The target is methionyl-tRNA formyltransferase from Spiroplasma.

Target sequence: MKNNKIDWTKPDQEVVTFINTTPKAYTLLDDKKWYISKARVLFPDETFVMVMKIFFPGEVINSDEEGIYVQTGTGMIKILVLQPPGQEMAPAGTFYLTDQGLRLGKWFDCTSFEKK

Starting minibinder: NPLSKEERERAKEFLRKTERIIERKAKEKGLEISLKEKLMMIAHLAALNPEEQPGLTPEDVKEIEEAFKEFAKKLSEEKIELVKEVLEELRSQ

Folding the sequences together gives this model.
């Protein structure tokens, strides 16, 4: 149970490996579980990695037709498949094409750095 | 290690405000901004306003600015002007 909560402070490759190999990997947004089943490392370019220092681990940066961009401890990843609360597991781009897509692109930043 | 919850939230709010202004002005000018371009612009604007980004060290700022200078060589004049206009709006608030 505790083993399947995503630790966004880890390096991007480790976060992706965790998501892709851990059944029911999840994160929290507004105290509700979001399950994430598939992700990829987004930009391995050294120059791009350096500028990502301005974003915090777990921060949702943006989204597009393919997925949702989230910051980790090093670089950014793209979430490809996830399950919002009360919905079915679906390709992440499903949320981009609605008015909810832009709001969803700003939601995923509140979870792993607060331990209470 | 270092930032309080409030400091982190203020830093995030600045980045989100910057993104909103970039997107609005790009739309007004009919410019298409790729995700990478937008993120590089945000990083540059954050580095120019280090008081809003207490988690960045002076060395981080220097690295960001060096990376942006190289990246900016590929930006059109319109996109460079966009960045200047965003900076002006950020500082007017």

However plausible, all structures and binding effects here are computed predictions, not measurements.

Q: Is the interaction with the target likely to be reinforced by changing the binder's I to E at position 64 and A to L at position 67?

A: No, it is likely left as is. Both sit in the binder's third helix and start out only grazing the target. E64 now rests against target M50 and L67 brushes it, to no evident benefit. The starting design remains the current lead.

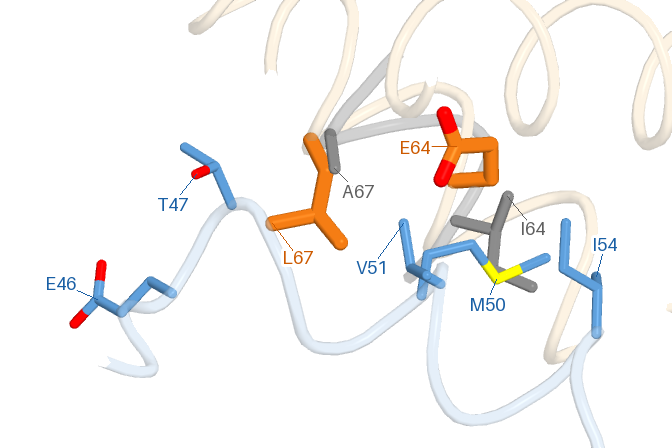
I to E at position 64 and A to L at position 67, with old side chains gray, new ones orange, and target residues, including M50, V51 and I54, blue. The close-ups each come from a single predicted structure, whose polar contacts are dashed; some don't hold up in repeat predictions, and the text doesn't count them.

Q: Plainly, do L to F at position 39 and Q to M at position 53 help or harm predicted binding?

A: Neither, by prediction, so neither is kept. In the binder's second helix, F39 meets the same hydrophobic patch as leucine: target F48, M52, F55, I61 and M76. The loop methionine settles against target I54, which glutamine only skims.

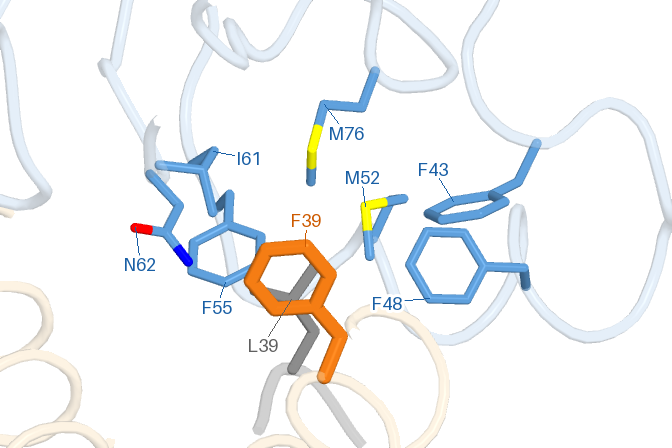
L to F at position 39, with target F48, M52, F55, I61 and M76.

Q: Relative to the current lead, would K to Y at position 25, Q to F at position 53, I to K at position 64 and S to A at position 76 be expected to raise or lower binding?

A: Neither, most likely, and the lead stands. Binder F53 leans on target I54, and binder K64 hydrogen-bonds to the backbone of target M50 and M52. Positions 25 and 76 make no lasting contact. The pose shifts and binder L39 and M40 lose packing, perhaps offsetting the additions.

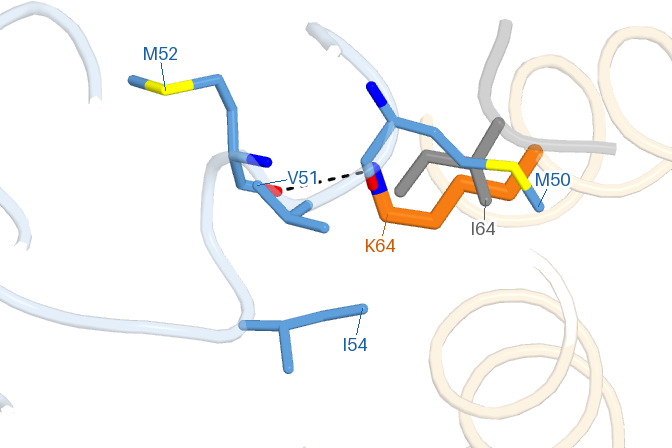
I to K at position 64, with target M50, V51, M52 and I54.

Q: How do K to Y at position 12, L to I at position 15, I to F at position 64 and A to L at position 67 alter the interaction?

A: They leave the predicted binding about the same and are dropped. In the binder's first helix, Y12 adds a hydrogen bond to the backbone of target G105, while I15 keeps target F55 but loses I54. Binder F64 and L67 both lie against target M50.

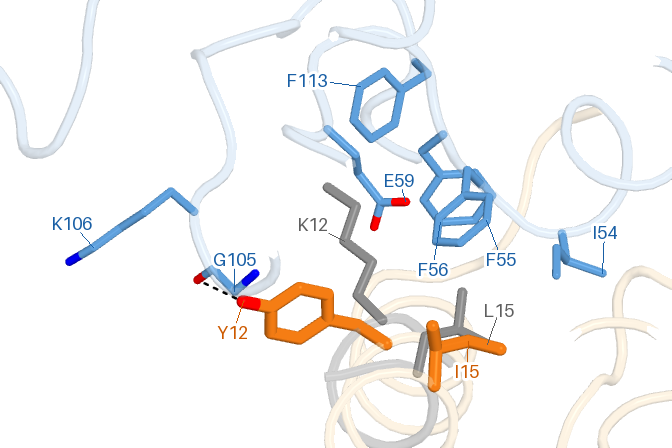
K to Y at position 12 and L to I at position 15, with target I54, F55, E59 and G105.

Q: Is the interaction likely to be reinforced by K to Y at position 5 and K to R at position 36?

A: No, it is likely unchanged, and the lead stays. Arginine preserves the positive charge, repeating lysine's salt bridge to target D45 and its contact with target F48. Binder position 5 has no steady partner either way.

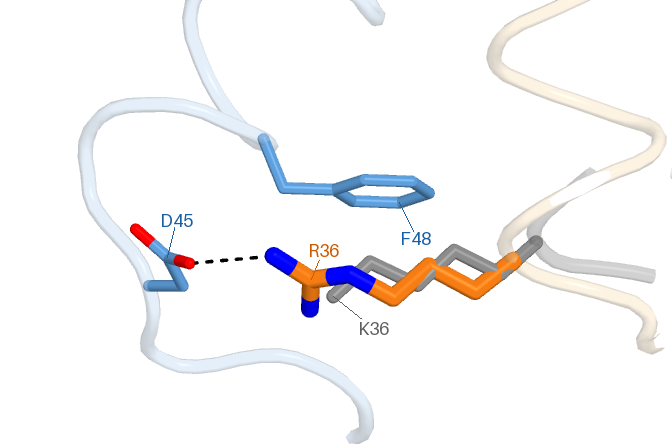
K to R at position 36, with target D45 and F48.

Q: Do A to L at position 43 and L to D at position 56 help or harm modelled binding?

A: They are predicted to harm it and are discarded. No reliable pose emerges, so only the old contacts offer clues. Binder A43 fits against target V51 and I54, where leucine may be too bulky. Binder L56 covers target K53 and I54, nonpolar packing that aspartate would probably replace poorly.

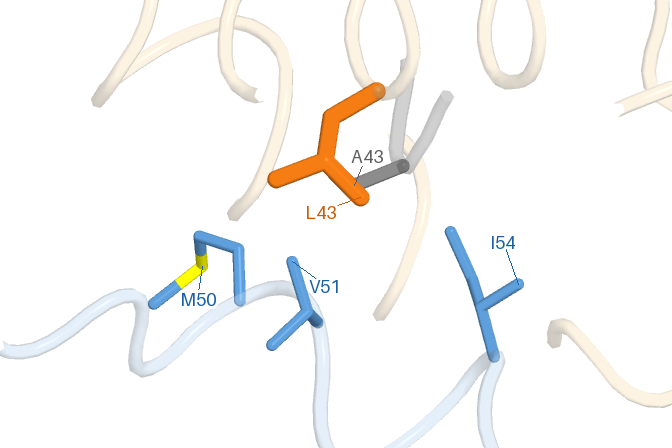
A to L at position 43, with target M50, V51 and I54.

Q: Would K to E at position 5, A to S at position 43, N to D at position 49 and D to V at position 60 be expected to raise or lower binding?

A: Neither; it likely stays level, and none is retained. Binder S43 only brushes target V51 and I54. Binder V60 still touches target K53 but cannot form aspartate's salt bridge, hinting that this bridge is dispensable. The other two replacements make no stable contact.

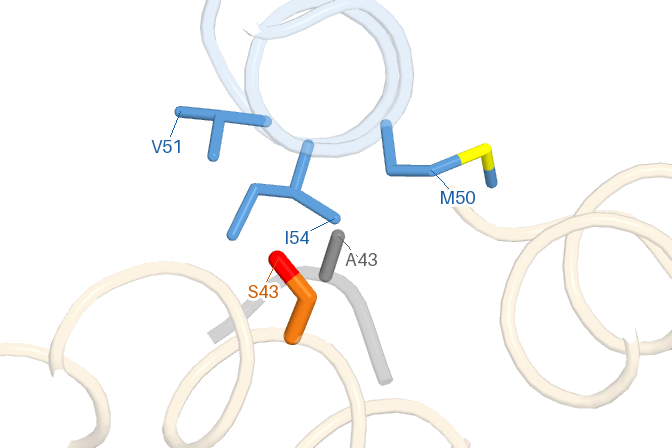
A to S at position 43, with target M50, V51 and I54.

Q: How do R to M at position 16 and D to E at position 60 alter the interaction?

A: The predicted interaction is enhanced, and this design becomes the current lead. Where arginine has no steady partner, binder M16 lies against target L104 and G105, plausibly a better home for an uncharged chain. Binder E60 touches target K53 without the salt bridge. Elsewhere, binder E19 and E23 pair with target R103, while binder L39 loses some packing. Neither replacement can be credited alone.

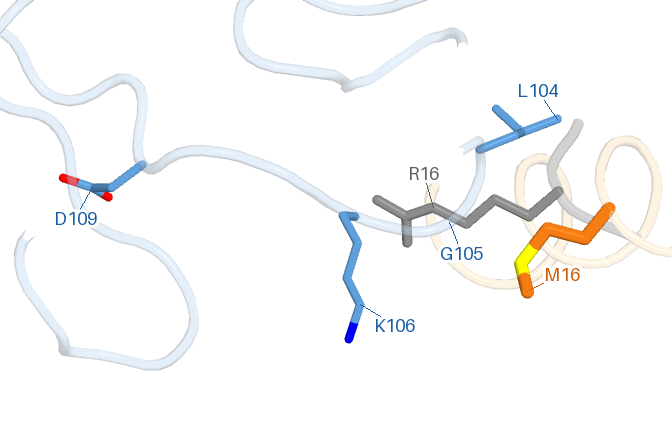
R to M at position 16, with target L104 and G105.

Q: Is the interaction likely to be reinforced by L to A at position 15, M to A at position 40, E to Q at position 60 and E to L at position 63?

A: No, it is likely undermined, so the lead holds. The variant cannot be placed on the target with confidence. Shortening binder L15 may strip away hydrophobic contact with target I54 and F55, but binder E60 and E63 also touch the target, at K53 and M50, so the cause is uncertain.

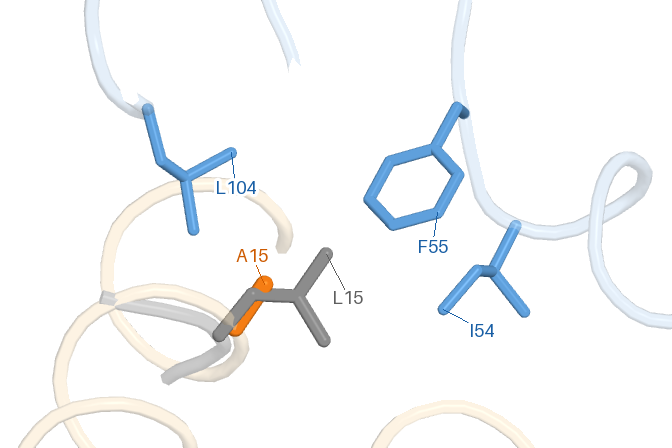
L to A at position 15, with target I54, F55 and L104.

Q: Do L to F at position 15, E to K at position 32, L to V at position 35 and Q to F at position 53 help or harm computed binding?

A: They help, by prediction, and all four are carried forward. In a shifted pose, the broad ring of binder F15 spans target M50, I54, F55 and L104, and binder F53 also covers the first two. The charge reversal at loop position 32 brings a salt bridge to target E65, and binder V35 adds contact with target D64. Binder F53 also features in an earlier neutral step, so it may not suffice alone.

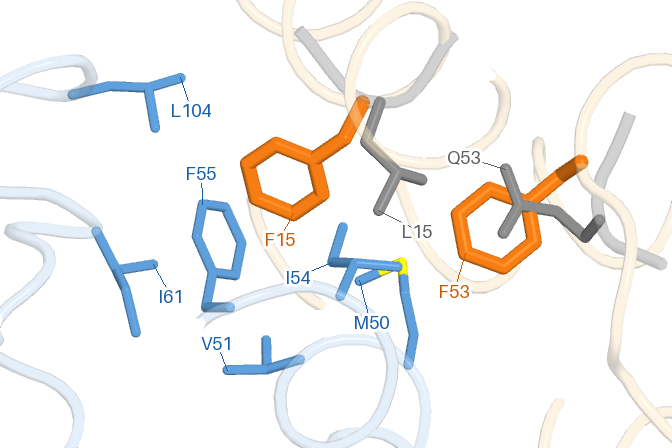
L to F at position 15 and Q to F at position 53, with target M50, I54, F55 and L104 and the old binder laid onto the new pose.

Q: Relative to the current lead, would K to N at position 12 and L to V at position 39 be expected to raise or lower binding?

A: Lower it, most likely, so both are set aside. Binder N12 hydrogen-bonds to target W107 but gives up lysine's salt bridge to target E59 and contact with F55. Binder V39 still reaches the hydrophobic patch, yet the pose moves and binder R8 loses its hydrogen bond to the backbone of target K53. Those losses may outweigh the gains.

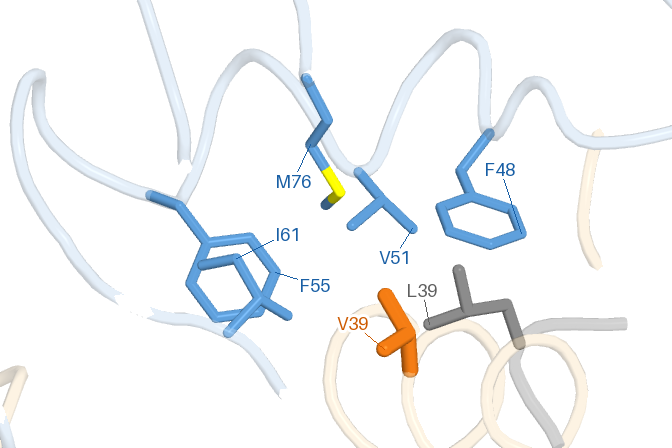
L to V at position 39, with target F48, V51, F55 and M76.

Q: How do F to L at position 15, M to R at position 16, V to L at position 35 and E to Y at position 52 alter the interaction?

A: The predicted interaction is greatly diminished, and the lead is unchanged. Three replacements restore starting residues, and the pose shifts. Binder L15 holds only target F55, binder R16 trades target L104 for G105, and binder L35 loses target D64. The tyrosine finds no steady partner. Reduced hydrophobic coverage is a plausible cause.

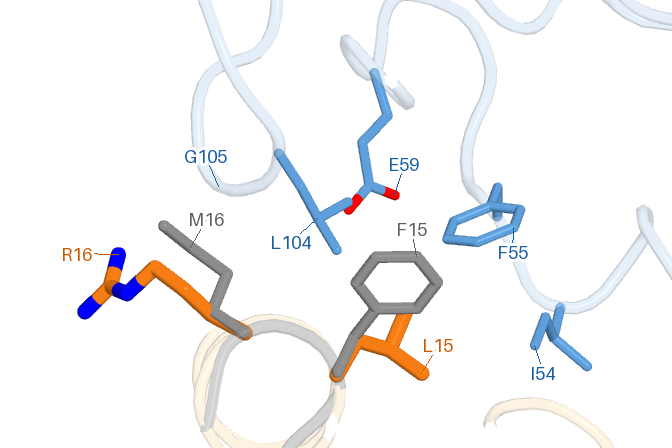
F to L at position 15 and M to R at position 16, with target F55, L104 and G105 and the old binder overlaid on the new pose.

Q: Is the interaction likely to be reinforced by N to W at position 1, F to L at position 15, M to T at position 40 and I to S at position 64?

A: No, it is likely undermined, and none is kept. As the pose shifts, binder position 15 loses target M50 and L104, again suggesting that the ring matters. Position 1 also loses its backbone hydrogen bond to target K53. Binder T40 only grazes the surface, though S64 reaches target M50.

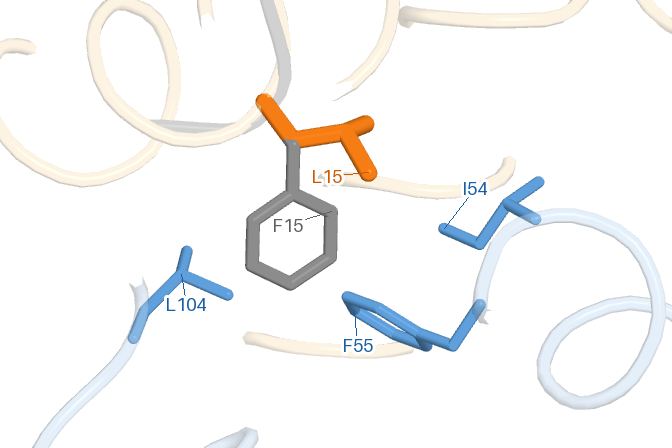
F to L at position 15, with target I54, F55 and L104 and the old binder laid onto the new pose.

Q: Plainly, do R to M at position 8 and G to Q at position 55 help or harm modelled binding?

A: They are predicted to harm it severely and are rejected. Binder R8 hydrogen-bonds to the backbone of target K53 and lies along I54 and F56; methionine cannot donate that bond and merely brushes F56. Binder Q55 bonds to the backbone of target I54, replacing glycine's bond to K53. Losing both links to target K53 may explain why the pose moves.

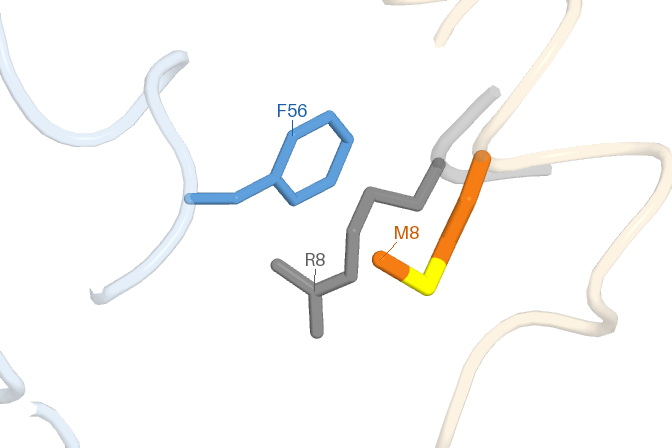
R to M at position 8, with target F56 and the old binder overlaid on the new pose.

Q: Would L to E at position 3 and F to R at position 15 be expected to raise or lower binding?

A: Lower it, most likely, so the lead stays. Binder E3 loses leucine's contact with target K53. In an altered pose, binder R15 forms a salt bridge with target E59 and bonds to the backbone of I54, but misses M50 and L104. These polar gains apparently fail to repay the lost packing.

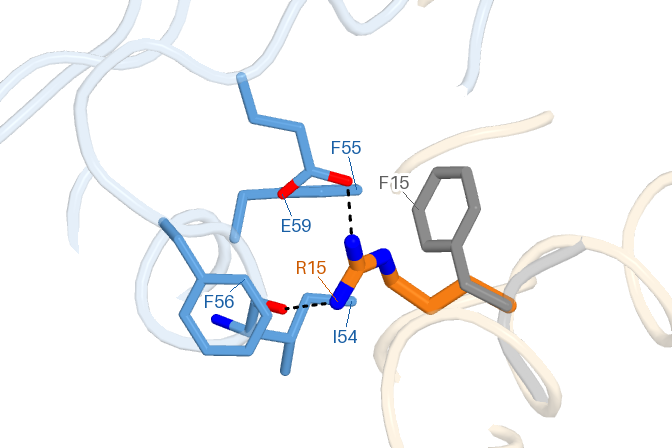
F to R at position 15, with target I54, F55 and E59 and the old binder laid onto the new pose.

Q: How do K to R at position 12 and A to L at position 43 alter the interaction?

A: The modelled interaction is diminished, and both are dropped. Binder R12 keeps the salt bridge to target E59, and binder L43 still touches target M50, so their own contacts explain little. However, binder F15 loses target M50 and L104, and binder L39 loses target M76. Added bulk may disturb the neighbouring fit.

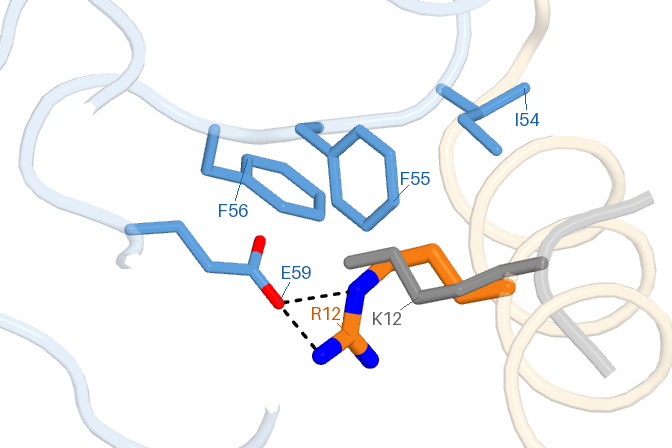
K to R at position 12, with target I54, F55 and E59.

Q: Is the interaction likely to be reinforced by E to Q at position 19 and K to L at position 36?

A: Yes, it is likely reinforced, and both join the current lead. Binder Q19 exchanges contact with target L104 for a hydrogen bond to N62. Binder L36 rests on target E46 and Y69, whereas lysine only skims F48. Next door, the backbone of binder V35 gains a hydrogen bond to target D64, suggesting that the second helix sits more snugly.

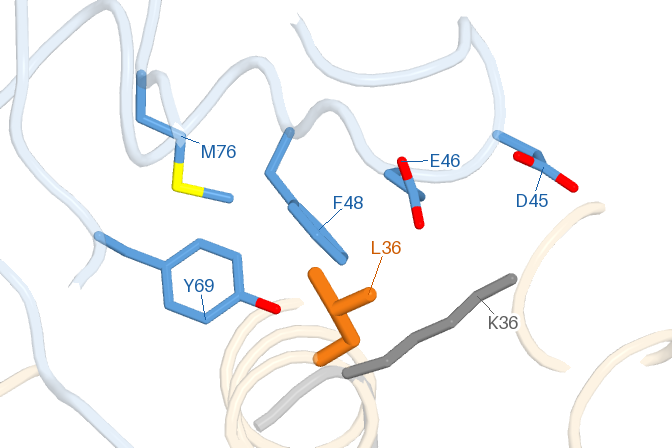
K to L at position 36, with target E46, F48 and Y69.

Q: Do V to P at position 35 and M to L at position 40 help or harm computed binding?

A: They harm predicted binding greatly and are not adopted. Proline lacks a backbone amide hydrogen, which may explain why the bond to target D64 disappears. Contact with target S63 goes too, as does the bond from binder Q19 to target N62. Binder L40 touches target F48 as methionine does, making proline the likelier cause.

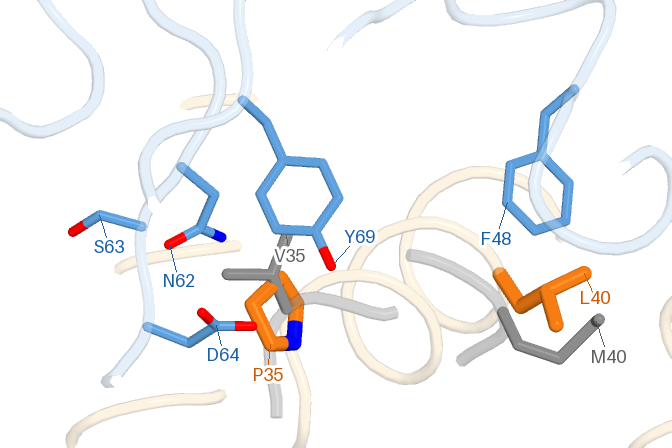
V to P at position 35 and M to L at position 40, with target F48, N62, S63, D64 and Y69.

The best design overall comes from the step introducing binder Q19 and L36. It is predicted to bind far better than the start, with a confidently modelled interface, and also carries F15, M16, K32, V35, F53 and E60.

Final sequence: NPLSKEERERAKEFFMKTQRIIERKAKEKGLKISVLEKLMMIAHLAALNPEEFPGLTPEEVKEIEEAFKEFAKKLSEEKIELVKEVLEELRSQ

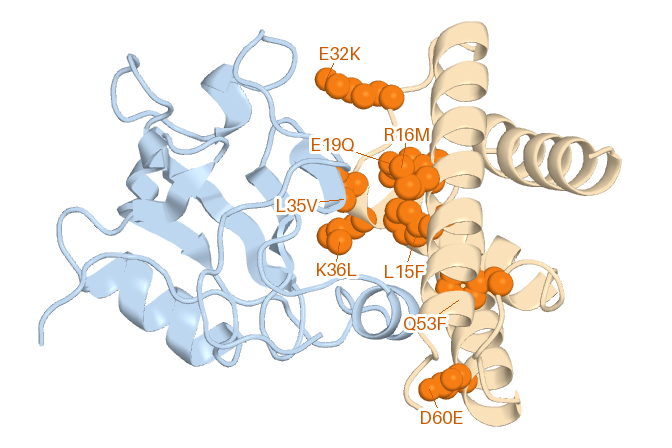
The whole final complex, with the target pale blue, the binder pale orange and side chains that differ from the start as orange spheres.

Q: What does this target want from a binder?

A: The predictions favor a hydrophobic centre, although replacements always come in groups, so individual roles are inferred. Aromatic rings at binder positions 15 and 53 cover target M50 and I54, with the first also reaching F55 and L104. Binder M16 adds to the cover of target L104, while nonpolar side chains at binder positions 35, 36 and 39 together meet target Y69, F48 and M76.

Around that centre, they favor specific polar partners: arginine at binder position 8 and glycine at 55 for target K53, lysines at 12 and 32 for target E59 and E65, glutamine at 19 for target N62, and a backbone at 35 free to bond with target D64. The replacements to avoid, each seen alongside others in designs with weaker predicted binding, include proline at 35, leucine at 43, aspartate at 56, loss of the ring at 15, and removal of binder R8 together with G55.